The target was a DUF2188 domain-containing protein from Bradyrhizobium, or possibly one domain of it. Its site lay across several beta strands and their neighbouring loops.

The target's sequence was: MSQQYRAYLIGENGVFRSAEAFEAPSDESALSFARQFARHGKVEVWQLGRKIAVLDSEQSPPPPPSARSGPILTRQ

The starting design, a helical minibinder of 87 residues, was: SVERFISIIVKYLMKNADKFKDADEAFRAFKKKFPKEVAKRRKPELLFETFGEIYGIISKMKKGIDVEIQKRKLKSAIDYAIEAFNQ

Modelled complex:
């Protein structure tokens, strides 16, 4: 039931910075996990061809307890 | 086909990624060189993000940074992109 997501990190000047591949059991879990990447700009969260959300630096790291079944980074 | 299109991106970046300072500059040049292939895509936001992900991976490979890790990431990014564009 885990799905593959991408968090695309966009710098404050609008320039593409990086992509983070991860897995999560749901869109809500994916967004909760991806908020950690939004500290330095915007993060676009996608599930394949579907754009889930855009996270801004104002939405700083999620509240701690996205608990034990949180997202898993794919590959390394 | 989507597979062929992704292959064009990968080949272009393997040859040219070190000529650009960032993904945005590289993407503009890519679009100028392959305007018909770009126009065939229905998902322009996905295209830019896909291009940027692959650019970052290949740039590190060409600099010799974590090459084996980047090779695995490249395979994952290609497979993911093919599935995403086929939706």
């Amino acid at each position: 039931m885990s799905q593959q997501y991408r968090a695309y990190l966009i710098g404050e000047n609008g320039v593409f910075r990086s992509a983070e591949a991860f897995e999560a059991p749901s869109d809500e879990s994916a967004l909760s996990f991806a908020r950690q990447f939004a500290r330095h700009g915007k993060v676009e969260v996608w599930q394949l061809g579907r754009k889930i959300a855009v996270l801004d630096s104002e939405q700083s790291p999620p509240p701690p307890p996205s608990a034990r079944s949180g997202p898993i980074l794919t590959r390394q | 086909s989507v597979e062929r299109f992704i292959s064009i991106i990968v080949k272009y970046l393997m040859k040219n990624a070190d000529k650009f300072k960032d993904a945005d500059e590289a993407f503009r040049a890519f679009k100028k060189k392959f305007p018909k292939e770009v126009a065939k895509r229905r998902k322009p936001e996905l295209l830019f993000e896909t291009f940027g992900e692959i650019y970052g991976i290949i740039s590190k490979m060409k600099k010799g940074i974590d090459v084996e890790i980047q090779k695995r990431k490249l395979k994952s990014a290609i497979d993911y992109a093919i599935e995403a564009f086929n939706q």

At this site the target offered aromatic and aliphatic surface from Tyr8, Val15, Phe16, Trp46 and Leu48, along with the charges of Arg6, Glu44 and Lys51. All the structures and binding effects that follow were computed, not measured.

Round one made p.Leu46Ser in the binder's fourth helix, where leucine rested against target Trp46. The prediction was strongly unfavorable, and the starting design stayed. The variant could not be placed reliably on the target, perhaps because a small polar serine left the indole ring uncovered.

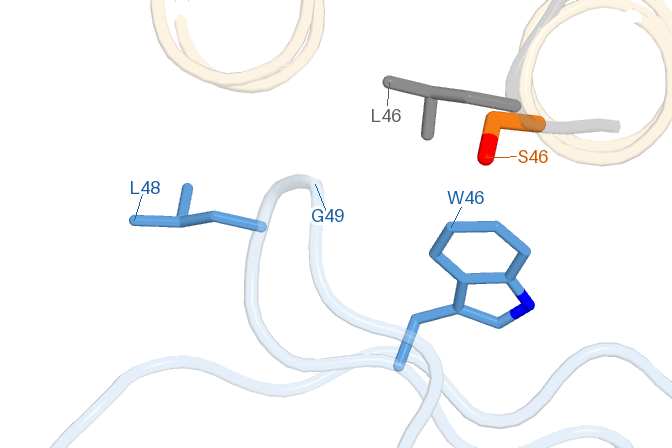
Here p.Leu46Ser is laid onto the earlier pose, with the old side chain gray, the new one orange, and target Trp46, Leu48 and Gly49 blue. In every panel, a dashed line is a polar contact in that particular model; only those that persist from model to model count as bonds in the text.

Round two paired p.Asp22Asn, in a loop touching target Val15, with p.Ser76Asp, in the fifth helix, where serine grazed target Arg6. The computed verdict was beneficial, and both edits were carried forward. Asn22 still touched Val15, while Asp76 formed a salt bridge with Arg6. That charge pairing was a plausible contributor, but neither edit was tested alone.

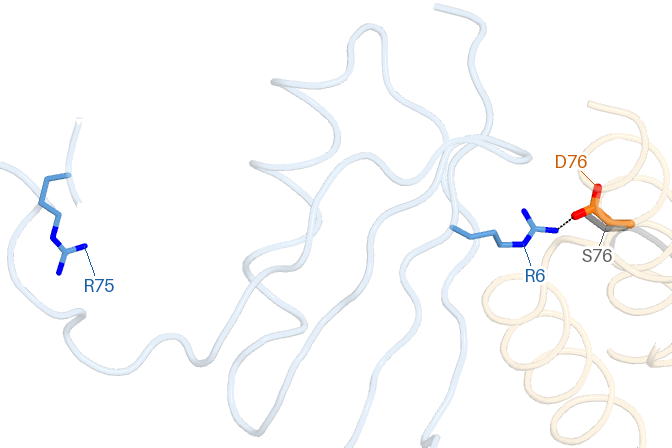
The p.Ser76Asp edit appears with target Arg6 and Arg75.

Round three brought p.Ala84Met to the fifth helix, where alanine sat against target Leu48. It was expected to lower affinity sharply and was dropped. No dependable pose emerged, so any explanation was tentative: methionine may not have fitted where a methyl group had.

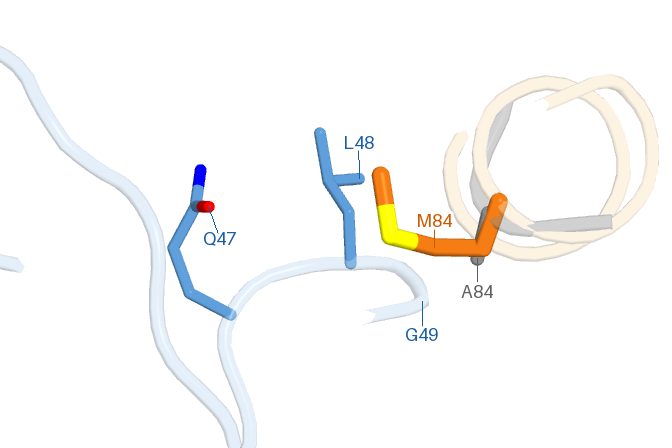
The p.Ala84Met variant is laid onto the earlier pose beside target Gln47, Leu48 and Gly49.

Round four tried p.Glu49Asn in the fourth helix. The glutamate touched target Tyr8, hydrogen-bonded to Trp46 and lay near Glu44. This variant was predicted to bind more tightly than the best design so far, and replaced it. Asn49 kept the Tyr8 contact and hydrogen-bonded to Glu44, while binder Leu46 gained contact with target Gly49. A neutral amide probably turned repulsion between acids into attraction.

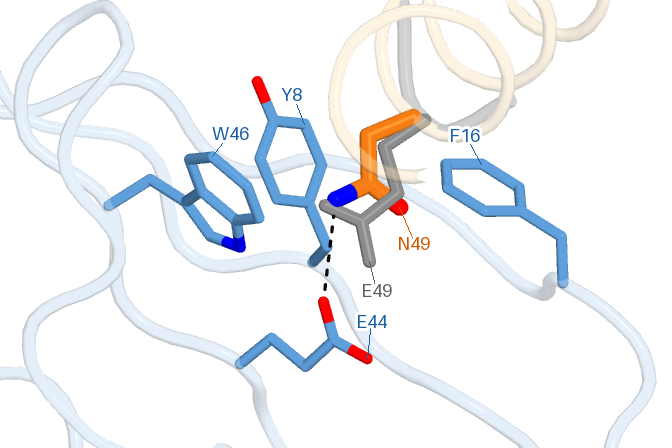
The p.Glu49Asn edit is shown among target Tyr8, Phe16, Glu44 and Trp46.

Round five made p.Asp24Asn in the second helix, where aspartate touched target Val15 and hydrogen-bonded to the backbone of Phe16. The prediction was favorable, and the edit was kept. Asn24 retained those contacts and added a hydrogen bond to the backbone of target Gly14, likely because an amide can donate hydrogen bonds as well as accept them.

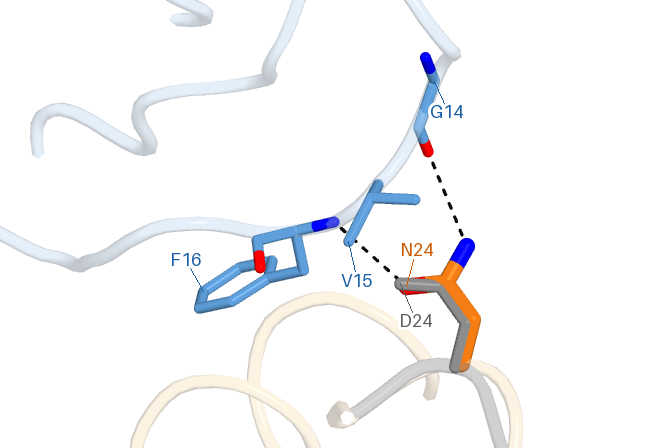
The p.Asp24Asn edit faces target Gly14, Val15 and Phe16.

Round six combined p.Asn22Asp, beside target Val15, with p.Tyr80Arg in the fifth helix. The tyrosine lay against target Gln4, Arg6 and Leu48 and hydrogen-bonded to the backbones of Gln4 and Leu48. The computed verdict was severely detrimental, and the pair was discarded. The binder found no convincing placement. Replacing a ring with a positive charge near Arg6 was a possible cause, though the edits were not separated.

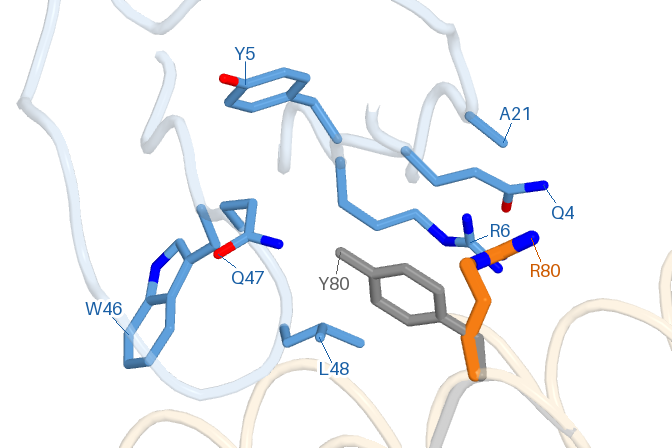
The p.Tyr80Arg edit is laid onto the earlier pose near target Gln4, Arg6, Trp46 and Leu48.

Round seven tried p.Asn24Glu, replacing the amide that touched target Val15 and bonded to the Gly14 and Phe16 backbone. Affinity was expected to fall steeply, so asparagine stayed. Glutamate held on to Val15 and Phe16 but lost Gly14, presumably because the longer, charged side chain could not donate a hydrogen bond.

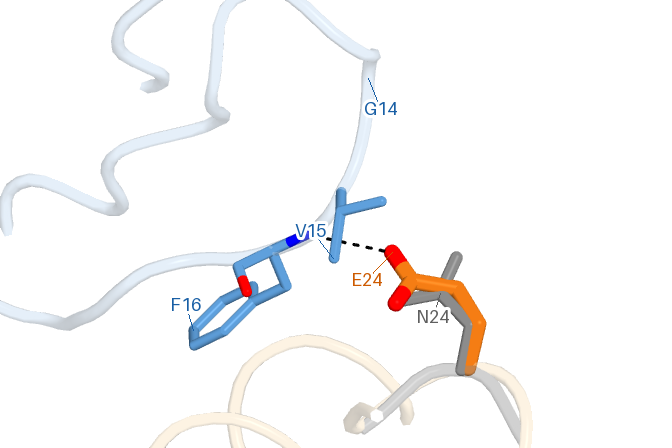
For p.Asn24Glu, the old binder is laid onto the new pose beside target Gly14, Val15 and Phe16.

Round eight joined p.Leu46Phe, where leucine touched target Trp46 and Gly49, with p.Ala84Leu, where alanine met target Leu48. The variant was predicted to bind less tightly than the best design so far and was set aside. Both positions kept their partners, but hydrogen bonds from binder Asn49 to target Glu44 and from binder Tyr80 to target Gln4 disappeared. The combined bulk may have shifted the helices.

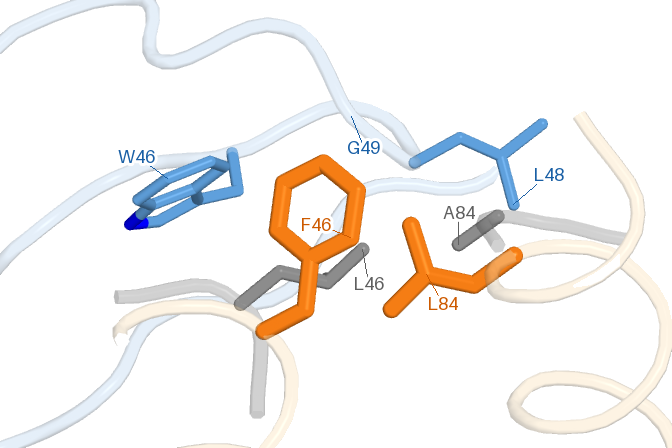
The p.Leu46Phe and p.Ala84Leu edits appear with target Trp46, Leu48 and Gly49.

Round nine made p.Ala23Leu in the second helix, where alanine met target Phe16. The prediction was strongly unfavorable, and alanine remained. Leucine still reached Phe16, but binder Asn22 and Asn24 both left target Val15, and the bond to Gly14 broke. The larger side chain probably wedged its neighbours away from the target's loop.

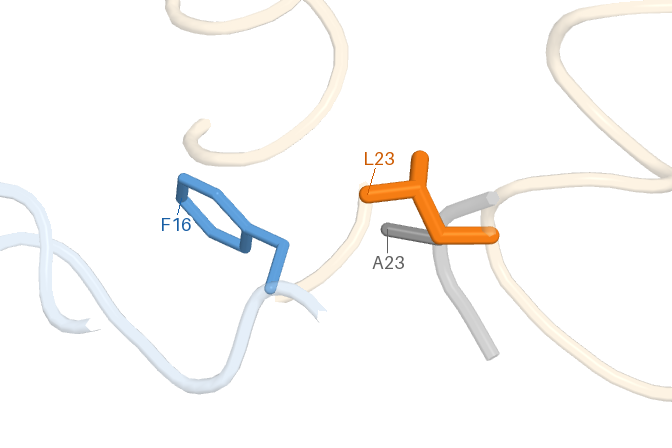
The p.Ala23Leu edit is drawn with target Phe16.

Round ten applied p.Asn24Gly to the residue lying along target Gly14, Val15 and Phe16. The computed verdict was heavily detrimental, and the edit was dropped. Glycine made no lasting target contact, and binder Tyr80 lost its bond to target Gln4. Removing the amide likely released the loop, and glycine may also have loosened the helix.

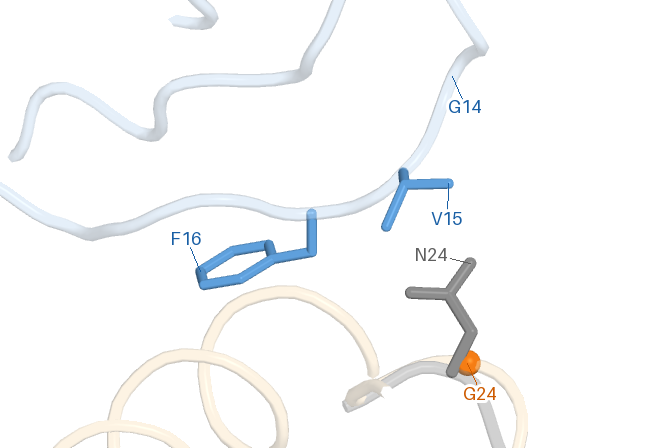
The p.Asn24Gly edit is seen beside target Gly14, Val15 and Phe16.

Round eleven paired p.Asn49Arg with p.Thr50Glu in the fourth helix. Asparagine engaged target Tyr8 and Glu44, while threonine had no regular partner. The pair was expected to lower affinity and was not kept. Arg49 touched Tyr8 and formed a salt bridge with Glu44, and Glu50 hydrogen-bonded to Tyr8. However, binder Asp76 lost its bridge to target Arg6, and Tyr80 its bond to Gln4, which may have outweighed the gains.

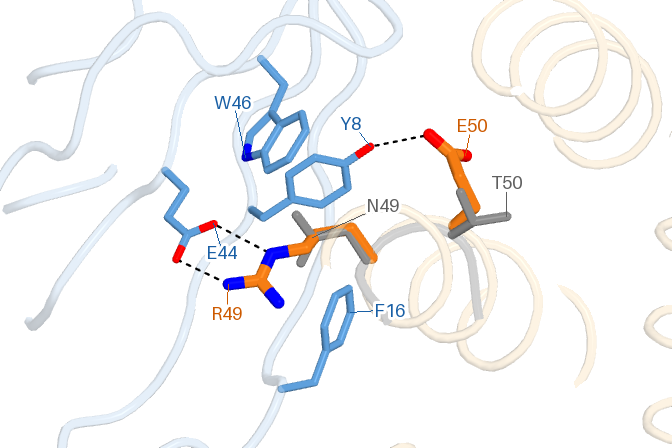
The p.Asn49Arg and p.Thr50Glu edits sit among target Tyr8, Phe16, Glu44 and Trp46.

Round twelve tried p.Ala84Trp, again at the contact with target Leu48. Taken alone, it was predicted to give weaker binding than the best design so far, and alanine stayed. Tryptophan still touched Leu48, binder Lys43 picked up target Gly49, and binder Leu46 reached target Tyr8, but Tyr80 lost its bond to Gln4. The interface apparently rearranged around the ring at a net cost.

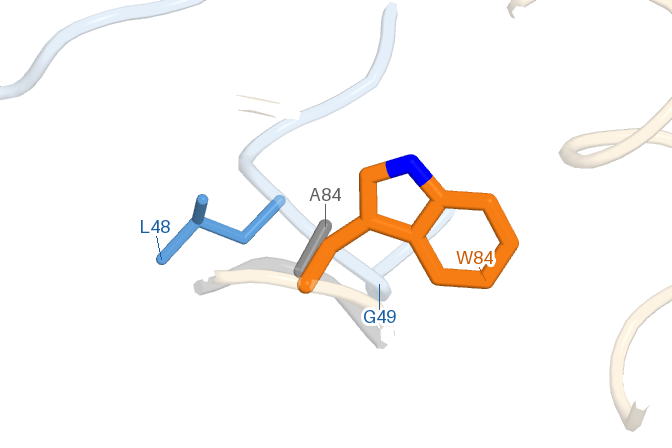
The p.Ala84Trp edit appears beside target Leu48 and Gly49.

Round thirteen made p.Gly52Met in the fourth helix, where glycine only brushed target Phe16. The prediction was strongly unfavorable, so glycine remained. Methionine pressed against Phe16, but binder Asn24 lost target Gly14 and Val15, and binder Leu46 lost target Gly49. Having no side chain here had probably allowed a close approach.

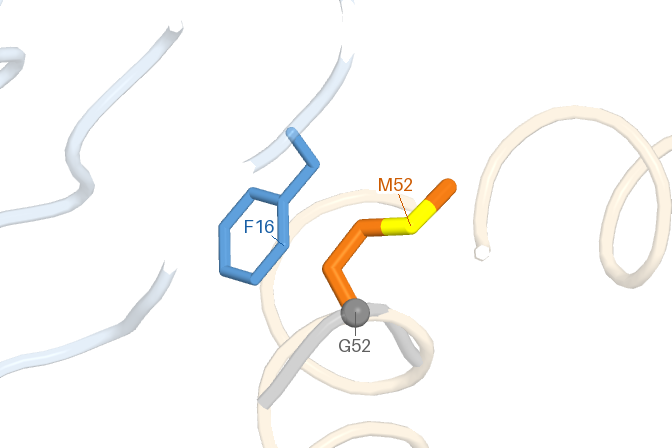
The p.Gly52Met edit is shown with target Phe16.

Round fourteen combined p.Asn24Phe, at the target's Gly14 to Phe16 loop, with p.Asn49Trp, where asparagine met target Tyr8 and Glu44. The computed verdict was severely detrimental, and neither was kept. Trp49 spread across target Tyr8, Ile10, Phe16, Glu44 and Trp46 and still bonded to Glu44, but Phe24 made no stable contact. Binder Leu46 also lost Gly49, and Tyr80 its bond to Gln4. Broader packing seemingly could not offset these losses, though each edit's share was unknown.

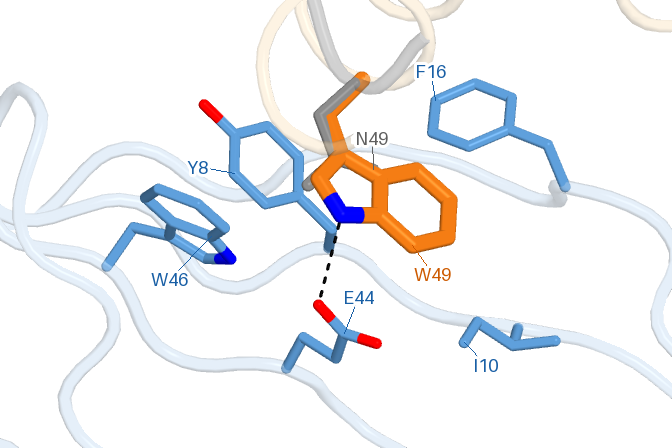
The p.Asn49Trp edit is drawn among target Tyr8, Ile10, Phe16, Glu44 and Trp46.

Round fifteen brought p.Phe48Arg to the fourth helix, where phenylalanine leaned on target Phe16. It was expected to leave affinity roughly intact, and the best design so far was retained. Arginine exchanged the ring contact for a salt bridge with target Glu44, apparently a near-even trade.

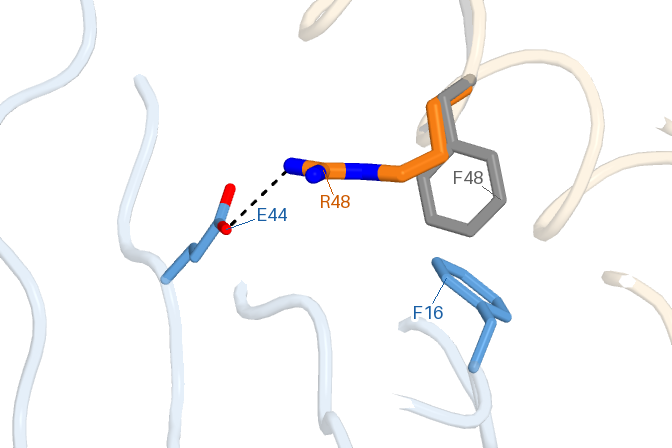
The p.Phe48Arg edit appears with target Phe16 and Glu44.

Round sixteen tried p.Tyr80Asn, replacing the ring set among target Gln4, Arg6 and Leu48. This variant was predicted to bind far less tightly than the best design so far and was discarded. It had no trustworthy pose, suggesting that a short amide could not supply tyrosine's packing and reach.

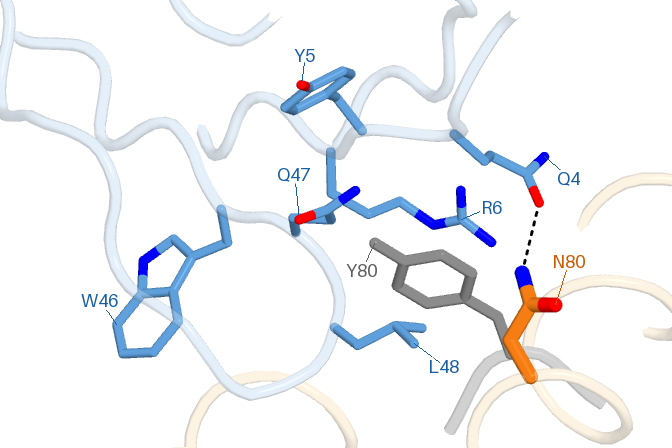
The p.Tyr80Asn edit is shown near target Gln4, Arg6, Trp46 and Leu48.

The best design overall came from round five and carried p.Asp22Asn, p.Asp24Asn, p.Glu49Asn and p.Ser76Asp. Its interface was confidently modelled, and its predicted binding ranked far above the start.

Its sequence was: SVERFISIIVKYLMKNADKFKNANEAFRAFKKKFPKEVAKRRKPELLFNTFGEIYGIISKMKKGIDVEIQKRKLKDAIDYAIEAFNQ

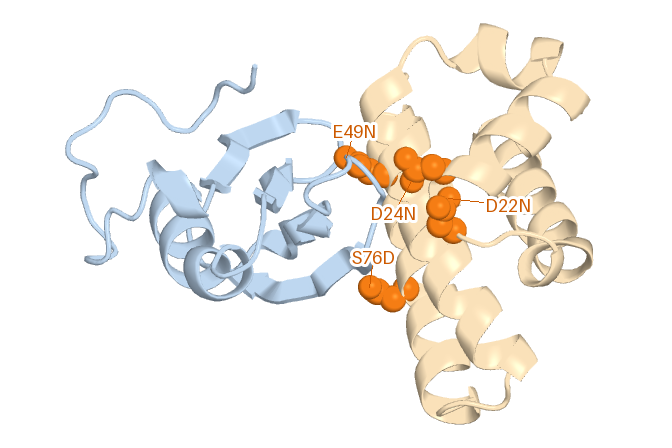
The whole final complex shows the target in pale blue, the binder in pale orange, and side chains that differ from the start as orange spheres.

So what did this target want from a binder? The predictions favored leucine at binder position 46 against target Trp46, and tyrosine at 80 among target Gln4, Arg6 and Leu48. They favored asparagine at 24 for the target's loop backbone, and at 49 for target Glu44. Aspartate at 76, facing Arg6, was favored together with asparagine at 22, while position 48 accepted phenylalanine or arginine. Binder Glu45 and Glu53 bridged to target Lys51 and Arg6, respectively, but were never varied.

The predictions argued against enlarging binder Ala23, Gly52 or Ala84, against acids at 24 or 49, and against small polar residues at 46 or 80. Bulkier side chains sometimes added contacts, but usually at the expense of hydrogen bonds elsewhere in the modelled interface.